Nanobody mutations against a Geodermatophilus protein-tyrosine phosphatase

A lone leucine stood out at the binding site, a helical surface otherwise made of charged residues and alanines. The target was a protein-tyrosine phosphatase from Geodermatophilus, and the binder was a 113-residue nanobody, numbered sequentially rather than by an antibody scheme. All structures and outcomes were computed, and none was checked by experiment.

Target sequence: MTDPRSRAVGDSPPATAFHLLFVCTGNICRSAAAERLARRRLEELLGDAASAVQVRSAGTRGVVGAAVHPDSAAAVCALGGDVEGFTARRLRPRMITEADLVLTMTREHRQAVLALEPRALSRTFTLREAADLVRLAGSQAPDGDPRSLVGRMAAARRLRTGGAEDDIDDPIAGPPEAHARAVADIAECLDPVLDRVLRSPRGRVPR

Starting nanobody: DVQLVESGGGLVQPGGSLRLSCAASESISEYNSMAWYRQGPGEQRELVAVITSRGGAIYADSVKGRFTISRDNAKNMVYLLMSNLRPEDTAVYYCNRGKNGPWGQGTQVTVSS

Folding the sequences together gives this model.
């Protein structure tokens, strides 16, 4: 492989890229919002280095090709995210296999991921669970490899009891208020996960 | 858990303004979103506005353009500035970190001619 232009056209991301996958049902509300809010937050945290994190999403019953639901899109945009160019996808086993961290909106979504790829157990969490586990696994990501913190999150799972409160409710049938609540909950959970798993060691202090 | 105490409610005429305050008993986490909810007579509690830790705000359609949510993390305060108040804004207003309880007593806002 000696042609630099083949890397610029159609090539896979660099082998060291961190792959983050969000999963919900339709991939037009919750996981779509999570993807776009996470991209915005990573740009803020990492600047130019944000390109080292591949953020994608999919749905267990994805509405393939659809845009973000208008009410979810409005909430994402109100929080500074960008939904332009989004197209929904159906969850496939290869997406799970390629992900370094899978974050689901509900426990049922987590079960669906594991039914497709049981070997992903140690890197698959509900988003609310992940937000709690990064705190329980330790105060800071060690040594700069986010995959080691993901492993410690899996080990810390025994320190908590999950339940219905780990689910982010589906806003699809609800009023705009339901979308606003879900999107705000996603944003709240994303921050500790992204800060602790992917934070640059440059000494920039979160607030 | 952080304890939240609402204040600033009262009786006001239609078209008036009121500023609600929410005091936290301890430092609000750098990640917490904060929200105002309201519950009118015989109604379910509904979201009015939410503000993320980074200052982004989302409003219910019924209050957009009239209400402003803000926060002061240094003082552990969240505010709701309500302008152009209407009788349908009459409710007990609650501050909370999200939809997970417990809920406090709230502060009554009554908009009456």
């Amino acid at each position: 492989m000696t042609d630099p232009r083949s890397r610029a056209v159609g090539d896979s991301p660099p082998a060291t890229a961190f792959h983050l996958l969000f999963v919900c049902t339709g991939n037009i509300c919750r996981s779509a919002a999570a993807e776009r809010l996470a991209r915005r937050r990573l740009e803020e945290l990492l600047g130019d280095a944000a390109s080292a994190v591949q953020v994608r999403s999919a749905g267990t019953r994805g509405v393939v090709g659809a845009a973000v639901h208008p009410d979810s899109a409005a909430a994402v945009c109100a929080l500074g995210g960008d939904v332009e160019g989004f197209t929904a996808r159906r969850l496939r086993p290869r997406m799970i296999t390629e992900a370094d961290l899978v974050l689901t909106m509900t426990r049922e979504h987590r079960q669906a991921v594991l039914a497709l790829e049981p070997r992903a157990l140690s890197r698959t969490f509900t988003l609310r669970e992940a937000a709690d586990l990064v705190r329980l696994a330790g105060s800071q990501a060690p040594d700069g490899d986010p995959r080691s913190l993901v492993g410690r999150m899996a080990a810390a799972r025994r320190l908590r009891t999950g339940g219905a409160e780990d689910d982010i409710d589906d806003p699809i049938a609800g009023p705009p208020e339901a979308h606003a609540r879900a999107v705000a909950d996603i944003a709240e959970c994303l921050d500790p996960v992204l800060d602790r798993v992917l934070r640059s060691p440059r000494g920039r202090v979160p607030r | 858990d952080v304890q939240l105490v609402e204040s600033g409610g009262g009786l006001v005429q239609p078209g008036g303004s009121l500023r609600l305050s929410c005091a936290a008993s301890e430092s609000i986490s750098e990640y917490n979103s904060m929200a105002w909810y309201r519950q009118g007579p015989g109604e379910q509690r509904e979201l009015v506005a939410v503000i993320t830790s980074r200052g982004g705000a989302i409003y219910a359609d019924s209050v957009k353009g009239r209400f402003t949510i803000s926060r002061d993390n240094a003082k552990n305060m969240v505010y709701l500035l309500m302008s152009n108040l209407r009788p349908e804004d009459t409710a007990v207003y609650y501050c909370n970190r999200g939809k997970n309880g417990p809920w406090g007593q709230g502060t009554q806002v009554t908009v009456s001619s």

In the starting model, the binder's CDR2 loop lay against target Arg41, Leu79 and nearby alanines. CDR1 reached target Arg181 and the stretch from Asp191 to Asp195, while framework Leu47 rested on target Glu177.

Round 1. The mutation was serine 33 to threonine in CDR1, where the serine had hydrogen-bonded to target Arg181. The variant was predicted to be a stronger binder than the starting design. Thr33 gave up that bond and packed against target Glu188, so its extra methyl group probably improved the fit against the helix with little added bulk. The mutation was kept.

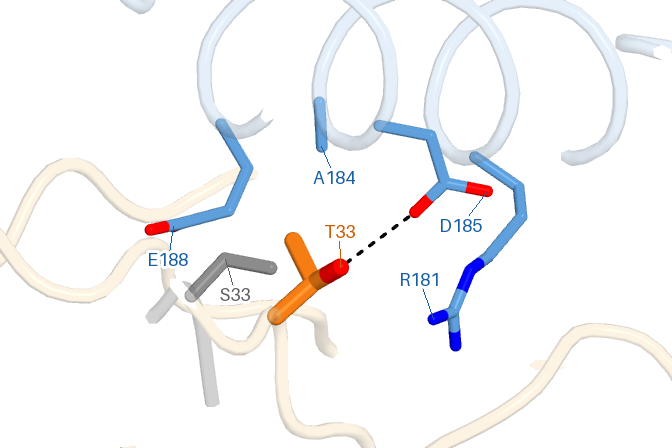
Serine 33 to threonine near target Arg181, Ala184, Asp185 and Glu188, with the old side chain gray, the new one orange and target residues blue. Here and below, any dashes link polar atoms that lie close in one sampled model; the description keeps to bonds found in a majority of the models.

Round 2. Glycine 56 to proline in CDR2 was paired with lysine 99 to serine in CDR3. The glycine had grazed target Leu79, and the lysine had formed a salt bridge with target Asp169. The predicted hold loosened sharply, and the pair was dropped. No reliable pose emerged. Proline may have strained the loop, and serine could not supply the lost charge, but the two effects were not separable.

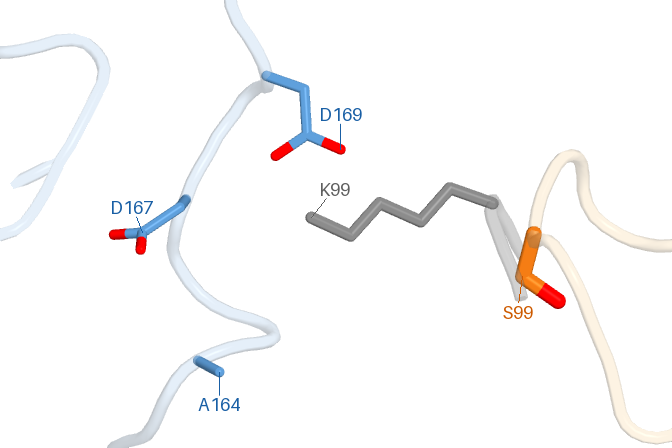
Lysine 99 to serine, overlaid on the earlier pose, with target Ala164, Asp167 and Asp169.

Round 3. The mutation was isoleucine 58 to valine, at a CDR2 position nestled against target Ala75, Leu79 and Ala180. The modelled interaction was undermined, so isoleucine stayed. Valine touched the same three residues, but the pose shifted and binder Tyr37 met target Glu188. One carbon shorter, valine probably filled this nonpolar patch less well.

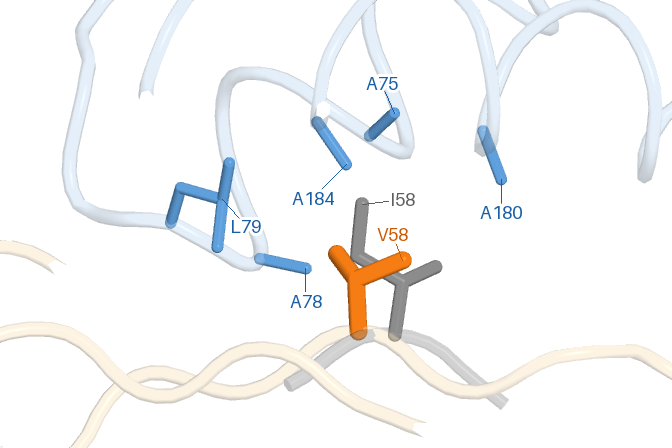
Isoleucine 58 to valine among target Ala75, Ala78, Leu79, Ala180 and Ala184.

Round 4. Glycine 56 to leucine put a large side chain where the binder had only brushed target Leu79. Predicted affinity slipped, and the mutation was set aside. The leucine also made only glancing contact with Leu79, which left the decline unexplained.

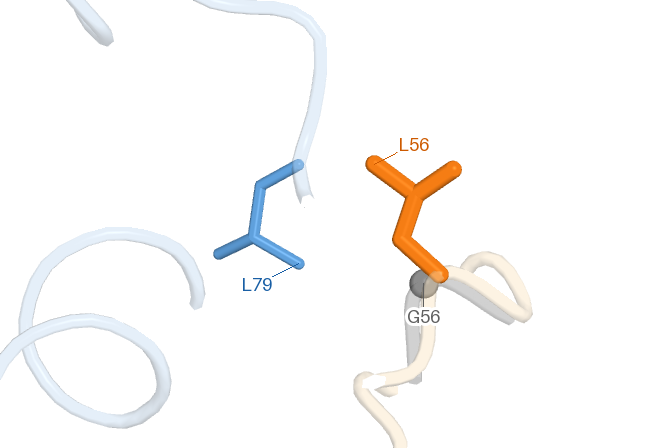
Glycine 56 to leucine beside target Leu79.

Round 5. Asparagine 96 to proline and arginine 97 to glycine altered two CDR3 residues with no lasting target contact. Computed affinity decreased relative to the best design so far, and neither was kept. Both positions remained out of contact, but the pose moved: binder Lys99 packed on target Asp185, and binder Ile58 left target Ala180. The pair may have acted by reshaping the base of the loop.

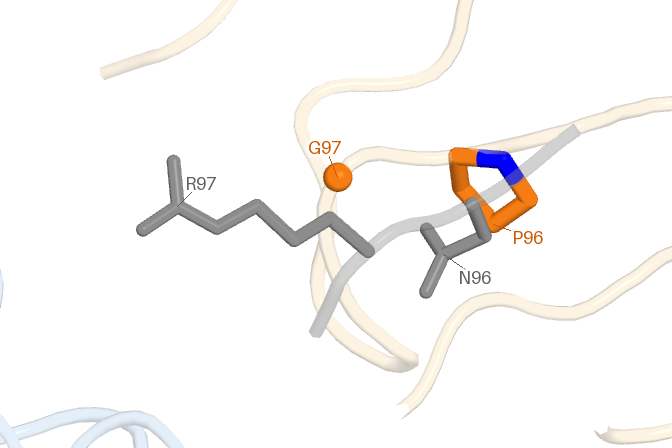
Asparagine 96 to proline and arginine 97 to glycine, with the old binder overlaid on the new pose and no target residue close enough to draw.

Round 6. Threonine 52 to glycine and serine 53 to arginine were made together in CDR2, where the old residues had lightly touched target Ala187 and Asp191, respectively. The variant's predicted hold was far looser, and it was discarded. It could not be placed on the target with confidence. A floppier loop, crowding by the arginine, or both may have been responsible.

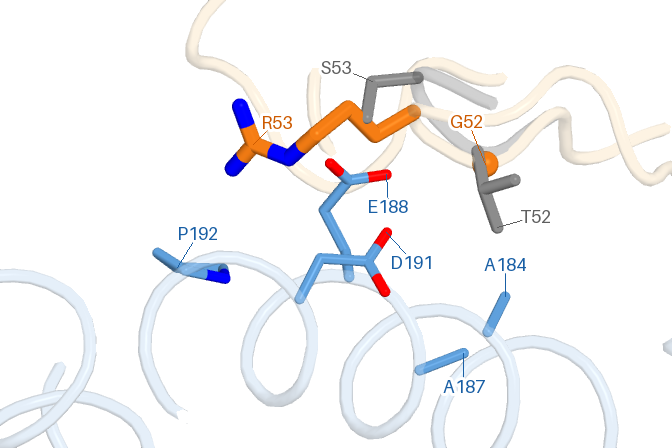
Threonine 52 to glycine and serine 53 to arginine, overlaid on the earlier pose, with target Ala184, Ala187, Glu188, Asp191 and Pro192.

Round 7. Threonine 33 to histidine replaced the binder side chain resting on target Glu188. The variant was predicted to be a much weaker binder, so threonine remained. His33 packed on target Ala184 and Glu188 and hydrogen-bonded to the latter, while binder Glu30 came near the like charge of target Asp195. Despite its contacts, the ring was probably too bulky for this position.

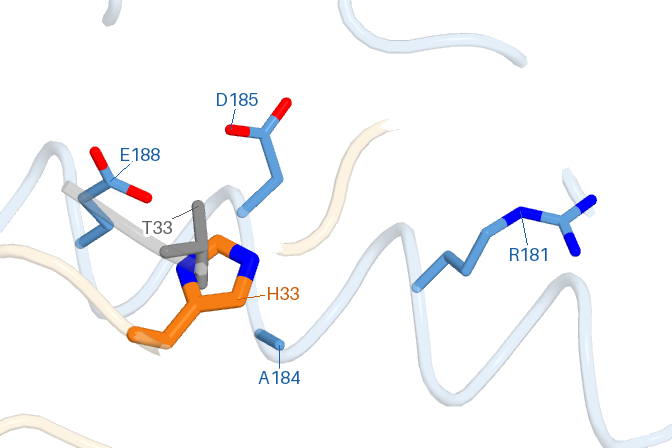
Threonine 33 to histidine with target Arg181, Ala184, Asp185 and Glu188.

Round 8. Tyrosine 31 to phenylalanine in CDR1 came with arginine 97 to lysine. The tyrosine had packed on target Asp191 and Pro192 and hydrogen-bonded to Asp195, whereas the arginine had no steady partner. The modelled hold loosened, and both were dropped. Phe31 lay against target Arg135 and Pro192, with a backbone hydrogen bond to Glu188, and Lys97 made no lasting contact. Losing the hydroxyl may have mattered, though it was not tested alone.

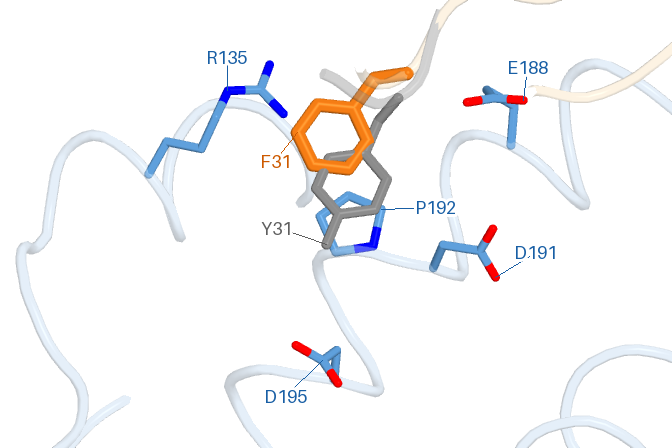
Tyrosine 31 to phenylalanine with target Arg135, Glu188, Asp191, Pro192 and Asp195.

Round 9. Serine 29 to phenylalanine changed a CDR1 residue that had no regular contact with the target. The predicted interaction was strengthened, and the mutation was carried forward. Phe29 also stayed clear of the target, but its neighbors gained hydrogen bonds: binder Asn32 to target Glu188, and binder Thr33 to the backbone of target Ala184 and, through its own backbone, to Glu188. The ring may have settled the loop into a better-fitting shape.

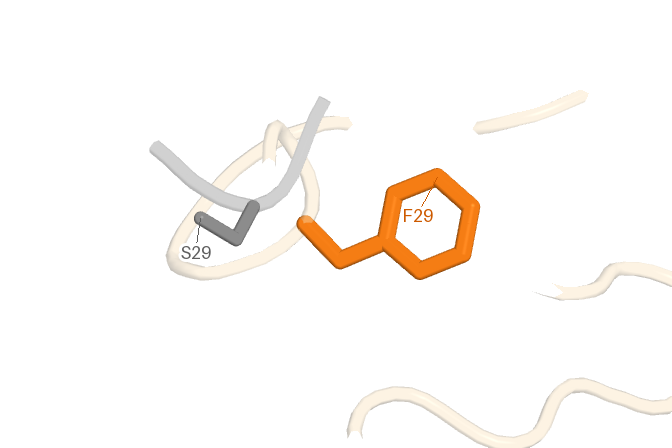
Serine 29 to phenylalanine, with no target residue close enough to draw.

Round 10. Serine 53 to arginine was tried alone, at a point when the serine was hydrogen-bonded to target Asp191. Computed affinity fell steeply, so serine stayed. Arg53 made only a backbone hydrogen bond to target Glu188, and binder Tyr31 lost target Asp191, Pro192 and Asp195. Even beside acidic residues the arginine formed no salt bridge, which suggested too little room for it.

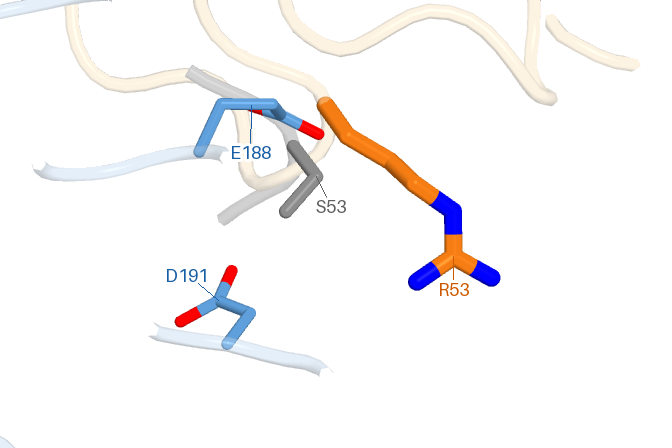
Serine 53 to arginine near target Glu188 and Asp191.

Round 11. The mutation was arginine 54 to lysine in CDR2. The arginine had formed salt bridges with target Glu44 and Asp191 while packing against the like-charged Arg41. Predicted affinity decreased, and arginine was retained. Lys54 packed on Asp191 and remained near Arg41, but made neither salt bridge. Binder Thr33 gained hydrogen bonds to target Arg181 and Asp185, while binder Tyr31 lost Asp191 and Asp195. Arginine's broad guanidinium group probably spanned the two acids in a way that lysine's single amine could not.

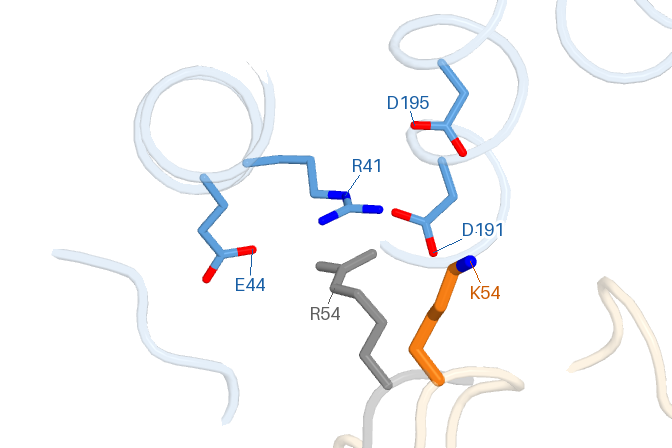
Arginine 54 to lysine with target Arg41, Glu44, Asp191 and Asp195.

Round 12. Glycine 98 to valine altered a CDR3 position that had just skimmed target Arg181. Judged against the best design so far, the modelled hold was neither firmer nor looser, and glycine stayed. Val98 packed on Arg181, but CDR1 contacts were reshuffled: binder Tyr31 traded target Asp195 for Arg135, and Thr33 gained a hydrogen bond to target Glu188 as Asn32 lost one. Gains and losses apparently cancelled.

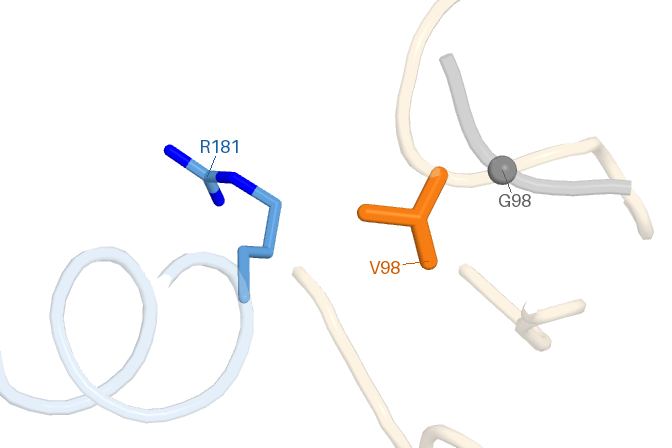
Glycine 98 to valine beside target Arg181.

Round 13. Tyrosine 31 to asparagine was combined with glycine 56 to serine. The tyrosine had covered target Asp191, Pro192 and Asp195, hydrogen-bonding to the last, and the glycine had grazed target Leu79. The variant was predicted to bind more weakly and was not kept. Asn31 packed only on target Arg135, Ser56 still hardly reached Leu79, and the hydrogen bonds gained in round 9 gave way to others. The lost aromatic surface was a plausible cause, but was not isolated.

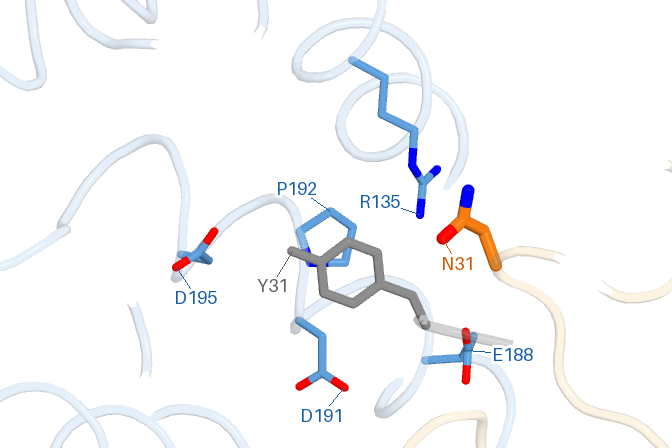
Tyrosine 31 to asparagine with target Arg135, Glu188, Asp191, Pro192 and Asp195.

Round 14. Asparagine 32 to tyrosine accompanied arginine 54 to lysine. The asparagine had hydrogen-bonded to target Glu188, and the arginine had bridged target Glu44 and Asp191. The predicted hold loosened greatly, and the pair was dropped. Tyr32 bonded to Glu188 only through its backbone, Lys54 again lacked both salt bridges, and binder Tyr31 moved to target Arg135. Since lysine alone had cost less, the bulky tyrosine probably added to the loss.

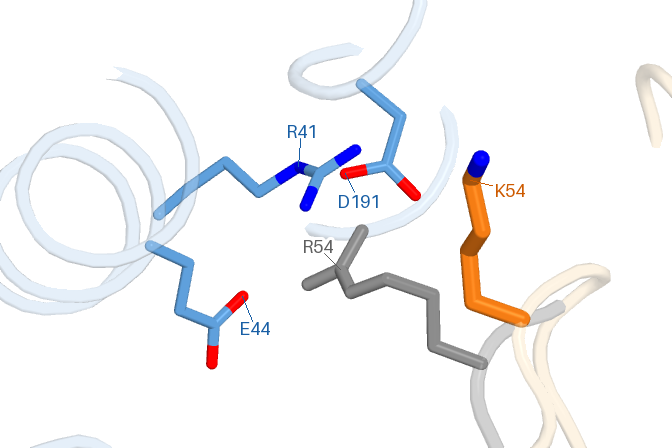
Arginine 54 to lysine with target Arg41, Glu44 and Asp191.

Round 15. Glutamate 30 to arginine in CDR1 was made with glycine 56 to leucine. The glutamate had no steady target contact, and the glycine had brushed target Leu79. The modelled interaction was strengthened, and both were carried forward. Leu56 now packed on Leu79, while Arg30 remained without a partner. Binder Tyr31 left target Asp191, Pro192 and Asp195 for Arg135, and binder Thr33 gained packing on target Ala184 and a hydrogen bond to Asp185. The charge reversal may have suited this acidic surface. However, leucine alone had been unfavorable in round 4, before Phe29 was present, and arginine was never tried alone, so the credit could not be divided.

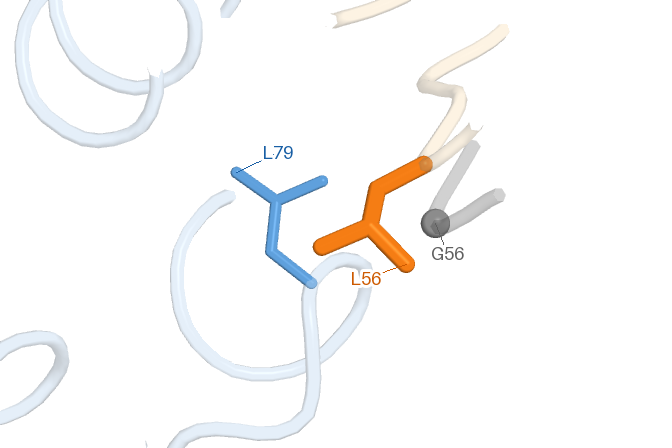
Glycine 56 to leucine against target Leu79.

Round 16. Alanine 57 to proline changed a CDR2 residue in faint contact with target Ala78 and Leu79. Predicted affinity dropped sharply, so alanine stayed. The model found no dependable pose. Proline restricts the backbone and removes its amide hydrogen, which may have distorted the segment carrying binder Leu56 and Ile58.

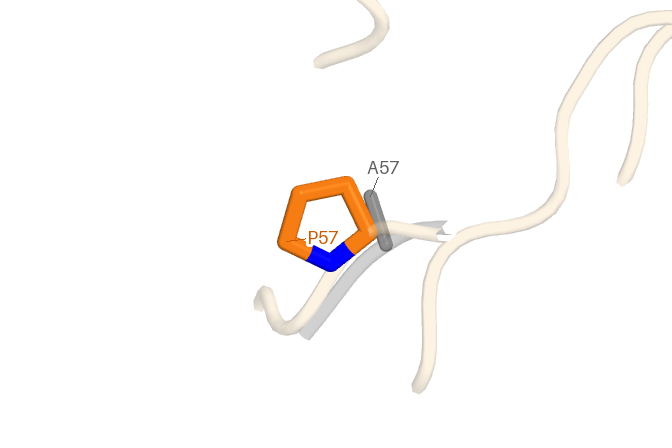
Alanine 57 to proline, with no target residue close enough to draw.

Round 17. Leucine 56 to glutamine replaced the binder side chain lying against target Leu79. Computed affinity was about the same, and leucine was retained. Gln56 hydrogen-bonded to the backbone of Leu79, so a polar contact could apparently stand in for nonpolar packing here.

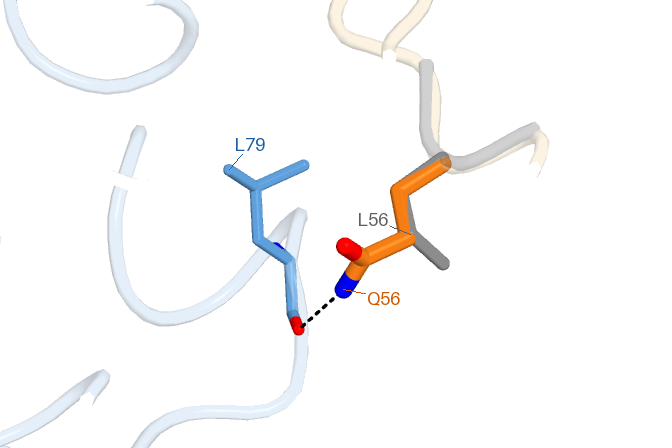
Leucine 56 to glutamine beside target Leu79.

Round 18. Asparagine 32 to glutamine was paired with leucine 56 to alanine. The asparagine by then only skimmed target Glu188, and the leucine packed on target Leu79. The variant's predicted hold was far looser, and it was discarded. No trustworthy pose was obtained, leaving it unclear whether lengthening one side chain or shortening the other mattered more.

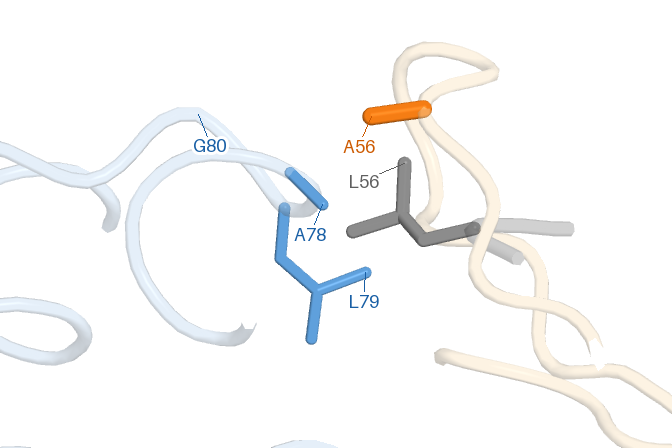
Leucine 56 to alanine with target Ala78, Leu79 and Gly80.

The best design overall came from round 15 and carried serine 29 to phenylalanine, glutamate 30 to arginine, serine 33 to threonine and glycine 56 to leucine. It had a confidently modelled interface and was predicted to bind far better than the start.

Final nanobody: DVQLVESGGGLVQPGGSLRLSCAASESIFRYNTMAWYRQGPGEQRELVAVITSRGLAIYADSVKGRFTISRDNAKNMVYLLMSNLRPEDTAVYYCNRGKNGPWGQGTQVTVSS

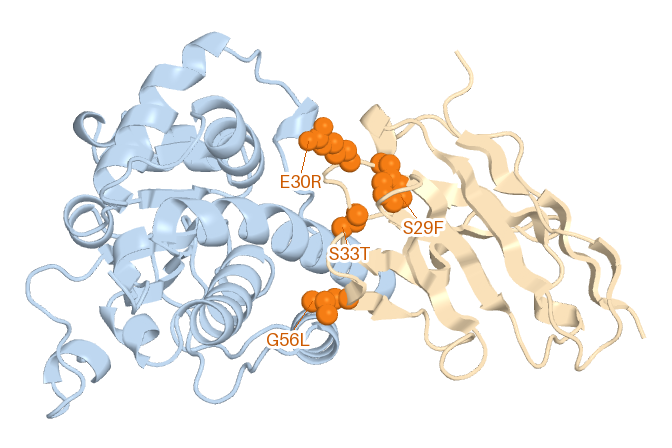
The whole final complex, with the target pale blue, the binder pale orange and side chains that differ from the start as orange spheres.

For this target, the predictions favored small hydroxyl side chains against the central helix. Binder Thr33 hydrogen-bonded to target Arg181 and Asp185 and packed on Ala184 and Glu188, while binder Ser53 hydrogen-bonded to Glu188. At binder position 54 they favored arginine, which bridged target Glu44 and Asp191 despite the nearby Arg41. The target's nonpolar patch of Ala75, Leu79 and Ala180 was best served by isoleucine at binder position 58, with leucine or glutamine at 56 reaching Leu79 in the final background.

Binder Leu47 and Val50 added packing on target Glu177 and Ala184, but were never varied. Binder Tyr31 ended against target Arg135 and seemed worth keeping, although it was only replaced in paired mutations. Phenylalanine at binder position 29 helped without touching the target, and arginine at 30 was supported only together with Leu56.

The predictions disfavored histidine at binder position 33, arginine at 53, lysine at 54, valine at 58 and proline at 57. The paired mutations also argued, less directly, against other prolines in CDR2 or CDR3 and against larger side chains at 32.